# Substitutions in a minibinder against a HEAT-repeat protein

The starting design is a 74-residue minibinder that lays two helices and their connecting loop against an MROH2B-like HEAT-repeats domain-containing protein from Boreoeutheria.

Target sequence: MSTALCQKVTDTIITYLKMLKPHGELEEMCTAVLMAVGSHFPGMIIVKLWDRPDLQSLPPRSLLVAVGKLNLYQGTITYIGATWNYILRLLRMAEEEEDMLVMCHVLSRLVVSARKHLDMGSKDGEERDITPETVSIKAYCTLRVLFNCWPLKNMKKVAEQALVIVGHLFFLMSPYKLKNQVNWLTQRLMTLMSARLKPFYISQCICQLLDALTLSGSGGVNLLSQIENVTDMLFKLVSEKITNTDPHSVQNHNVSLRAFSLLTKLYNDQMVSLIRKTMESKDPARVMSALQVFRDVFHVETEEEEGGS

Starting binder: MVQRFLSLYDVDPDVFEDDLEADGREHLRAVRLFMREMGQPELYRRYEAEARRRGLTTQRELNAFAKRFFAAAR

A model of the two together, with the target as the first chain:
């Protein structure tokens, strides 16, 4: 396949997308051509997609979709870092929900690819354009932009997709940097409870945060200053009636119990105290929730596996 | 085309100022991969050797030097 021909085809397609902004089948066909070129020359596609004379406007969505569909990870050749650098610059420019949703799709692919790539990299000498250190920086910056610059309270669908991405970012940040952000993160997540999001996305994000902290091997002494607010939310979710026809009610219940399990593993004495305090409530629903947590969380595992931490 | 690729590694000071700048290994890997795709791995080796001789180690230093080196090698 000739590189010169691929350059001419790519330039023609990008010019067409920028000038005419097609929709529907034409947009889909342009994306398919870019994907075919990018399967052989990903660096060419990235360079030409990101060549912008006007830094005040976003690239066409079809270009972003094409980048999200490219296999950025293929054995020894990848440009995950370069693409992530560029997307970080675009995140501050997004104003419309559709642009933000496309960016969430691209970020999701990058973050999953970065996790997979780093899991493979250190043991077989394979060259990569990312390292754990640089990915930790990119993950932290992405996290800050999503929570500080995007209108998550006002755009439910965007917020839900952003929280999925944020959950992955916890595993890409260094343990030290993640621990420094825990209190800020829990405050921001609790603030989103007022935004009418499906509770599952917030509870799952909390579980992923706790999972990442557990994997670092450190108990979080004083790492979670809002533990009472978090547990209060989780008790409300556990107490909600499970219906056999609503899969969301089952999801919310299961994720809440898992979050209690993780919290108890990390903050055992505090959690026992909080559950006992909840059993003193005059609200029978809260007492029932506390009893369910005792039954399901403390019954599941024995202290023999953890040596009585 | 190389110059456009290198621009993807221009660090935004406002985004990265609070963290230590990554060492230059990501940049070297990226340039190596891109120069190989372009069919010029020998030119990359000359760039790497000269960067090492000059003691350049950070991403900012290596990217700035890469821009000058590859512009002169045209």
């Amino acid at each position: 396949m000739s590189t010169a021909l691929c350059q001419k085809v790519t330039d023609t397609i990008i010019t067409y997308l920028k000038m005419l902004k097609p929709h529907g089948e034409l947009e889909e066909m342009c994306t398919a051509v870019l994907m075919a070129v990018g399967s052989h020359f990903p660096g060419m596609i990235i360079v030409k997609l990101w060549d912008r004379p006007d830094l005040q406007s976003l690239p066409p969505r079809s270009l972003l979709v094409a980048v999200g569909k490219l296999n950025l990870y293929q054995g020894t050749i990848t440009y995950i870092g370069a693409t992530w650098n560029y997307i970080l610059r675009l995140l501050r420019m997004a104003e419309e929900e559709e642009d933000m949703l496309v960016m969430c799709h691209v970020l999701s692919r990058l973050v999953v690819s970065a996790r997979k790539h780093l899991d493979m990299g250190s043991k077989d000498g394979e060259e990569r354009d990312i390292t754990p250190e640089t990915v930790s920086i990119k993950a932290y910056c992405t996290l800050r932009v999503l929570f500080n610059c995007w209108p998550l309270k006002n755009m439910k669908k965007v917020a839900e997709q952003a929280l999925v991405i944020v959950g992955h970012l916890f595993f890409l940040m260094s343990p030290y940097k993640l621990k420094n952000q825990v209190n800020w993160l829990t405050q921001r997540l609790m603030t989103l409870m007022s935004a009418r999001l499906k509770p599952f996305y917030i509870s799952q994000c909390i579980c992923q945060l706790l999972d990442a902290l557990t994997l670092s091997g450190s108990g979080g002494v004083n790492l979670l200053s809002q533990i009472e607010n978090v547990t209060d939310m989780l008790f409300k979710l556990v107490s909600e009636k499970i219906t056999n026809t609503d899969p969301h009610s089952v999801q919310n219940h299961n994720v809440s119990l898992r979050a209690f399990s993780l919290l108890t593993k990390l903050y055992n004495d505090q959690m026992v105290s909080l559950i006992r305090k909840t059993m003193e409530s005059k609200d029978p629903a809260r007492v029932m929730s506390a009893l369910q947590v005792f039954r399901d969380v403390f019954h599941v595992e024995t202290e023999e596996e953890e040596g009585g931490s | 085309m190389v110059q456009r690729f290198l621009s993807l590694y221009d660090v935004d000071p406002d985004v990265f100022e609070d963290d230590l700048e990554a060492d230059g290994r990501e940049h070297l890997r990226a340039v190596r991969l891109f120069m190989r795709e372009m069919g010029q791995p020998e030119l990359y080796r000359r760039y790497e050797a000269e960067a090492r001789r000059r003691g350049l180690t950070t991403q900012r230093e290596l990217n700035a030097f890469a821009k000058r080196f590859f512009a002169a090698a045209r």

All structures and outcomes here are computed, and none is confirmed by experiment.

In the binder's first helix, Leu8 rests against target Trp50, Ala82 and Tyr86. In its loop, Val15 and Phe16 cover target Cys141, and Asp19 pairs with target Lys177. In its second helix, Glu26 and Arg32 form salt bridges with target Lys138 and Glu127, respectively. Each mutant is built on the running best and compared with it.

## D18E

In mutant D18E, predicted target binding is greatly enhanced. Loop residue Asp18 has no stable partner, whereas Glu18 forms a salt bridge with target Lys177, probably because the extra methylene brings the charge within reach. Binder Val15 leaves target Cys141. D18E is carried forward.

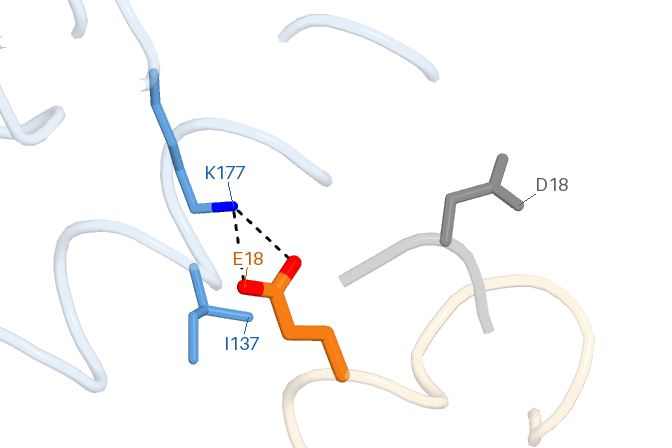
D18E near target Ile137 and Lys177, with the old side chain in gray, the new in orange and target residues in blue. In every panel, a dashed line is a polar contact in that particular model; only those that persist from model to model count as bonds in the text.

## F16L

The computed effect of F16L is favorable for binding. With Glu18 in place, binder Phe16 has no consistent contact, while Leu16 settles against target Tyr140 and Lys177. The smaller hydrophobe may fit here more easily, and binder Asp12 and Asp14 also gain packing. The running best becomes D18E/F16L.

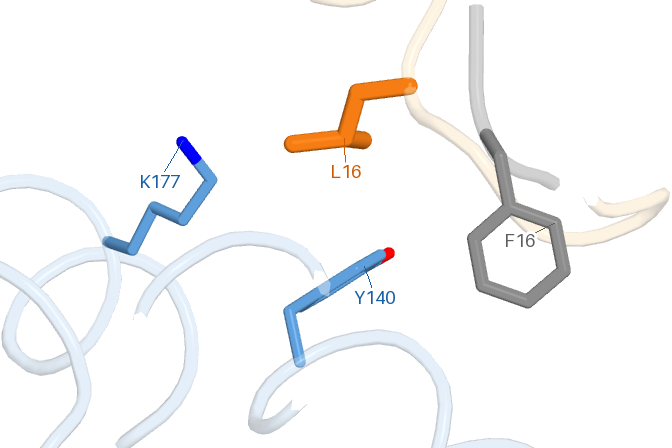
F16L beside target Tyr140 and Lys177.

## L8M

Introduce L8M and what you get is a steep decline in predicted binding. Methionine keeps the first helix against target Trp50 and Tyr86, but trades Ala82 for Arg89, and the backbone hydrogen bond moves from target Asn85 to Arg89. Branched leucine seems to fill this hydrophobic patch better, and it stays.

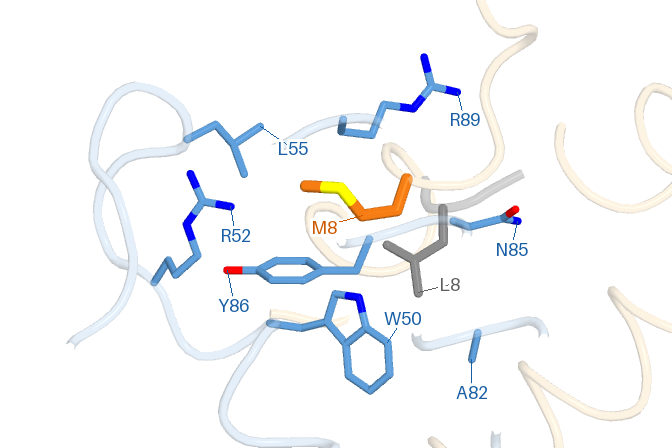
L8M among target Trp50, Ala82, Asn85, Tyr86 and Arg89.

## D12L

If D12L is introduced into the binder, binding is expected to weaken sharply. Loop residue Asp12 touches target Leu88 and Cys141 and forms a salt bridge with Arg92. Leucine cannot supply that charge, which may be why the mutant cannot be placed reliably.

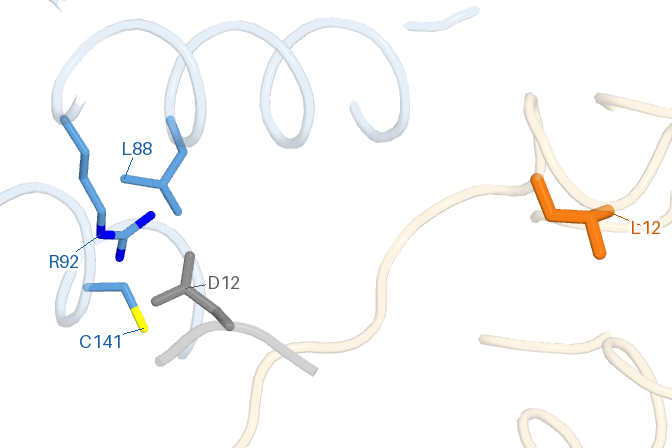
D12L overlaid on the earlier pose, with target Leu88, Arg92 and Cys141.

## E26Y

Carrying E26Y, the binder is severely impaired in modelled binding relative to the running best. Glu26, in the second helix, lies along target Asp129 and Ile130, hydrogen-bonds to Thr134 and pairs with Lys138. The mutant's placement is uncertain, but a bulky neutral ring presumably cannot replace these polar links.

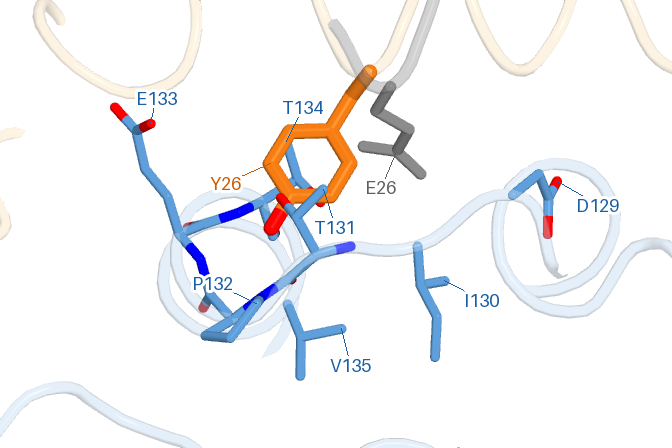
E26Y overlaid on the earlier pose, near target Asp129, Ile130 and Thr134.

## D12V

Against the running best, the D12V variant loses heavily on predicted affinity. The salt bridge to target Arg92 disappears, valine finds no lasting partner, and the binder shifts. Since leucine also fares badly, the position appears to need its charge.

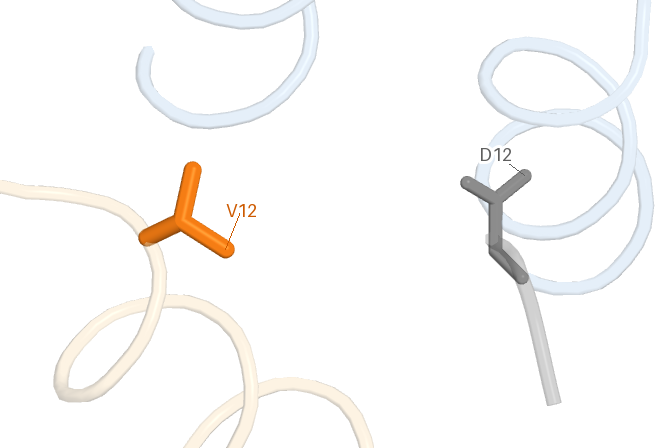
D12V, with no target residue close enough to draw.

## P13D

In mutant P13D, computed target binding is diminished. Loop residue Pro13 leans on target Arg92, whereas aspartate makes no stable contact despite its complementary charge. Binder Asp12 also loses target Leu88, suggesting that proline's rigidity helps shape the loop.

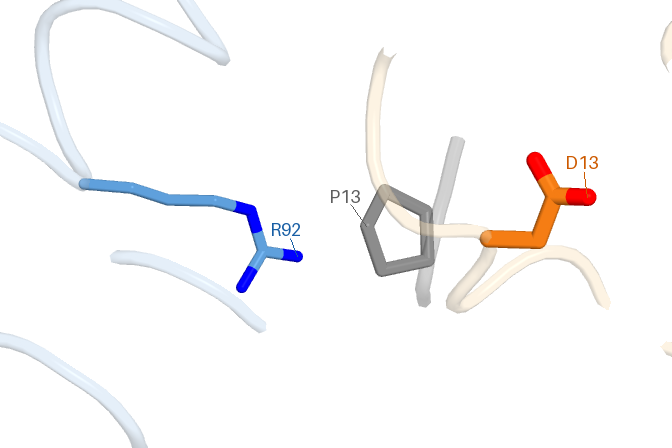
P13D beside target Arg92.

## D14T

The predicted effect of D14T is strongly unfavorable for binding. Asp14, in the loop, forms a salt bridge with target Arg92 and touches Cys141 and Arg144. The mutant has no dependable pose. Short, neutral threonine probably gives up the bridge with little to offer in return.

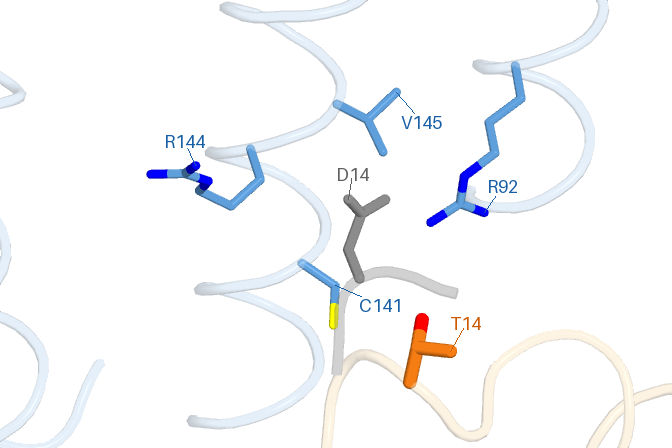
D14T overlaid on the earlier pose, with target Arg92, Cys141, Arg144 and Val145.

## L33F

Introduce L33F and you get a large drop in modelled binding. On the second helix, leucine contacts target Glu127, while phenylalanine meets Tyr79 instead. Binder Leu8 loses target Ala82, and binder Asp12 loses target Leu88, so accommodating the ring may disturb packing elsewhere.

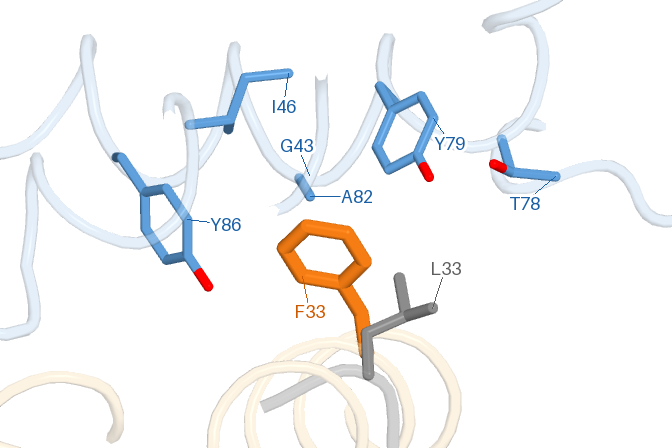
L33F near target Thr78, Tyr79 and Ala82.

## S7A

If S7A is introduced, binding is predicted to weaken greatly. Both serine and alanine make a backbone hydrogen bond from the first helix to target Arg89, and the mutant even gains polar links elsewhere. The contacts do not explain this result.

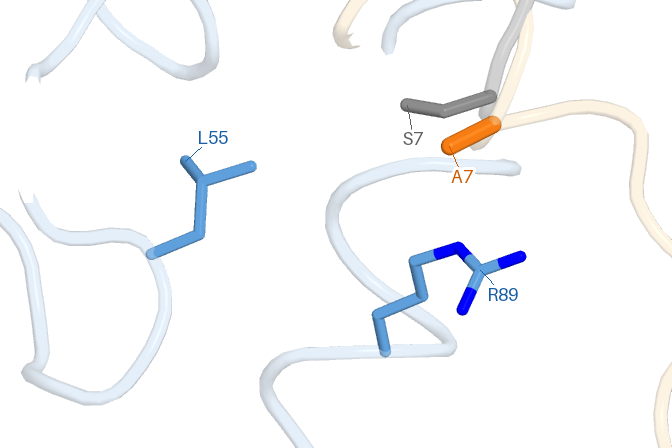
S7A with target Leu55 and Arg89.

## F34D

Carrying F34D, the binder falls far below the running best in computed binding. Phe34, in the second helix, only grazes target Trp50 and Tyr79, yet the mutant cannot be positioned with confidence. A charge may be costly beside these aromatics, or the phenyl ring may support the binder's own fold.

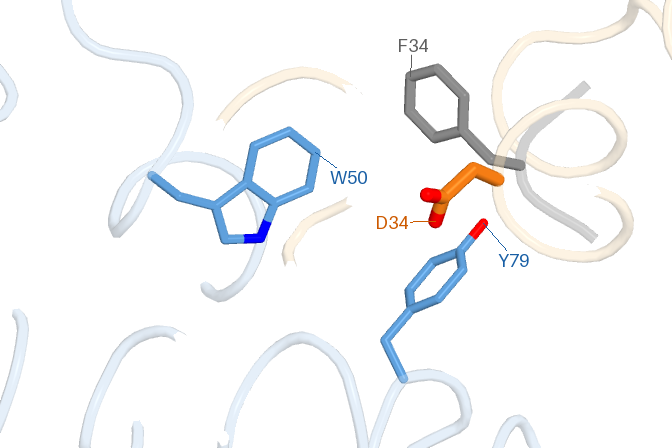
F34D overlaid on the earlier pose, with target Trp50 and Tyr79.

## Y9R

Against the running best, Y9R loses by a wide margin on predicted affinity. Tyr9, in the first helix, sits against target Ala82. Arginine holds no regular contact, and the binder adopts a different pose. A flat ring likely suits this small nonpolar surface better than a flexible, charged chain.

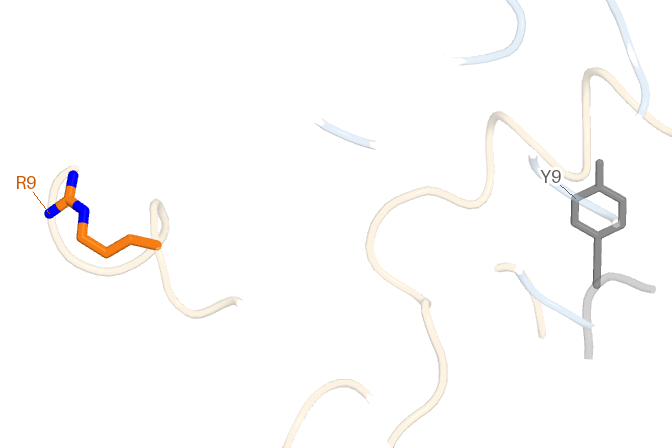
Y9R, with no target residue near enough to show.

## A30L

In mutant A30L, modelled target binding is much diminished. Ala30, in the second helix, just brushes target Asp129. Leucine reaches target Ala82, but the pose shifts and binder Phe5 leaves target Trp50 and Ala82. The added bulk seems to displace existing packing, and D18E/F16L remains the running best.

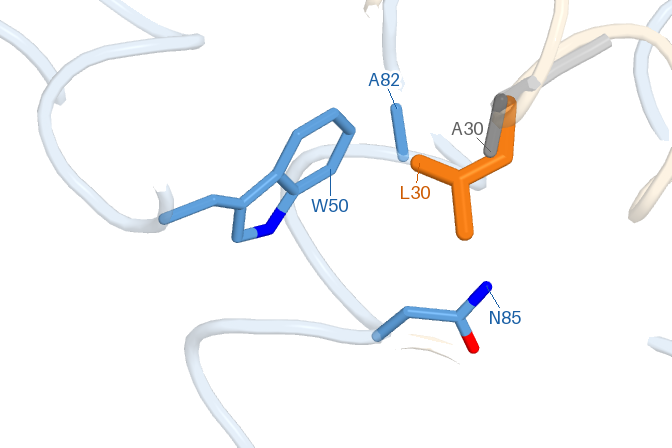
A30L near target Trp50, Ala82 and Asn85.

## D14Y

The effect of D14Y is predicted to be favorable for binding. Tyrosine gives up this position's salt bridge with target Arg92, but keeps Cys141 and Arg144, extends to Val145 and hydrogen-bonds to Asn148. Unlike threonine, it appears long and broad enough to repay the lost charge. The running best becomes D18E/F16L/D14Y.

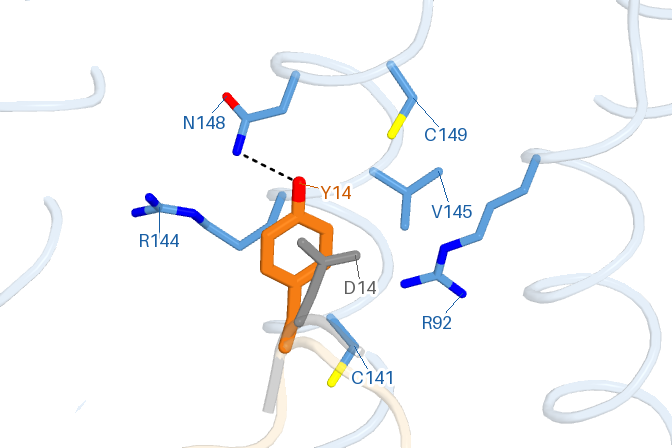
D14Y among target Arg92, Cys141, Arg144, Val145 and Asn148.

## E18M

Introduce E18M and the result is a sharp decline in computed binding. In the running best, loop residue Glu18 only skims target Tyr176 and Lys177, so its direct contacts hardly explain why the mutant lacks a reliable pose. A long acidic side chain may still attract the lysine: aspartate is shorter, and methionine is uncharged.

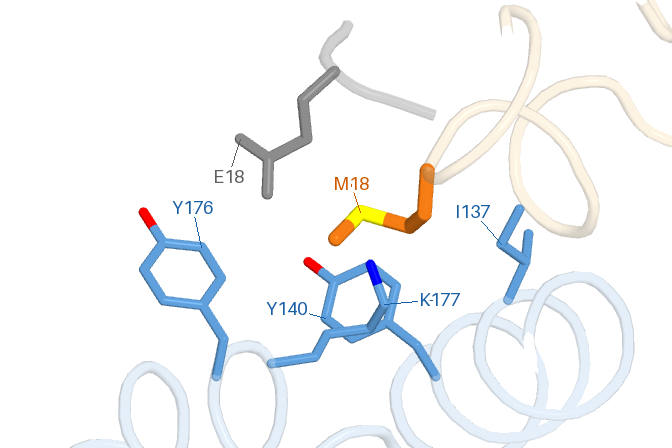
E18M overlaid on the earlier pose, with target Ile137, Tyr140, Tyr176 and Lys177.

## M1F

If M1F is introduced at the binder's N-terminus, binding is expected to become much weaker. Met1 makes a backbone hydrogen bond to target Asp51, whereas phenylalanine lies against target Met44 and Val47. Binder Arg4 and Tyr9 lose hydrogen bonds to the target backbone, and binder Phe5 leaves target Trp50. The new packing may pull the first helix out of place.

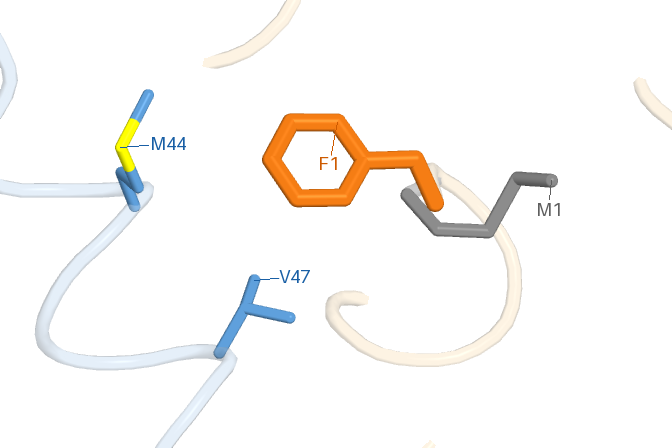
M1F beside target Met44 and Val47.

## D18E/F16L/D14Y and what the target wants

The best design overall carries D18E/F16L/D14Y. Its predicted binding is far better than that of the start, and its interface is modelled with confidence.

Final binder: MVQRFLSLYDVDPYVLEEDLEADGREHLRAVRLFMREMGQPELYRRYEAEARRRGLTTQRELNAFAKRFFAAAR

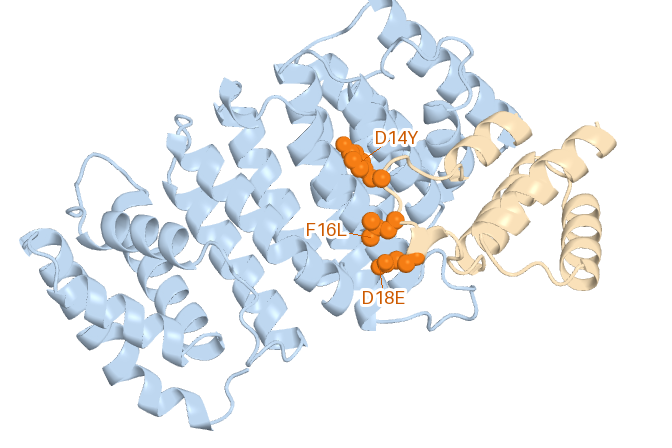
The final complex, with the target in pale blue, the binder in pale orange and the side chains changed by D18E/F16L/D14Y as orange spheres.

On the binder's first helix, the predictions favor hydrophobic packing around target Trp50 and Ala82, with branched Leu8 flanked by aromatic Phe5 and Tyr9. They also prefer Met1 to phenylalanine and, for unclear reasons, Ser7 to alanine.

In the binder's loop, they favor acidic Asp12 and rigid Pro13 beside target Arg92, a large hydrogen-bonding aromatic at position 14 reaching target Asn148, and leucine at 16 against target Tyr140. A long acid suits position 18, near target Lys177, although binder Asp19 holds that salt bridge in the final model.

On the second helix, they favor Glu26 facing target Thr134 and Lys138, a small residue at 30, and Leu33 and Phe34 by target Tyr79. Binder Arg29 and Arg32 pair with target Glu127, though neither is varied here.

The predictions argue against replacing the binder's acids at 12, 18 and 26 with neutral side chains, putting charges in place of the rings at 9 and 34, and adding bulk at 1, 30 or 33, where new contacts come at the expense of established ones.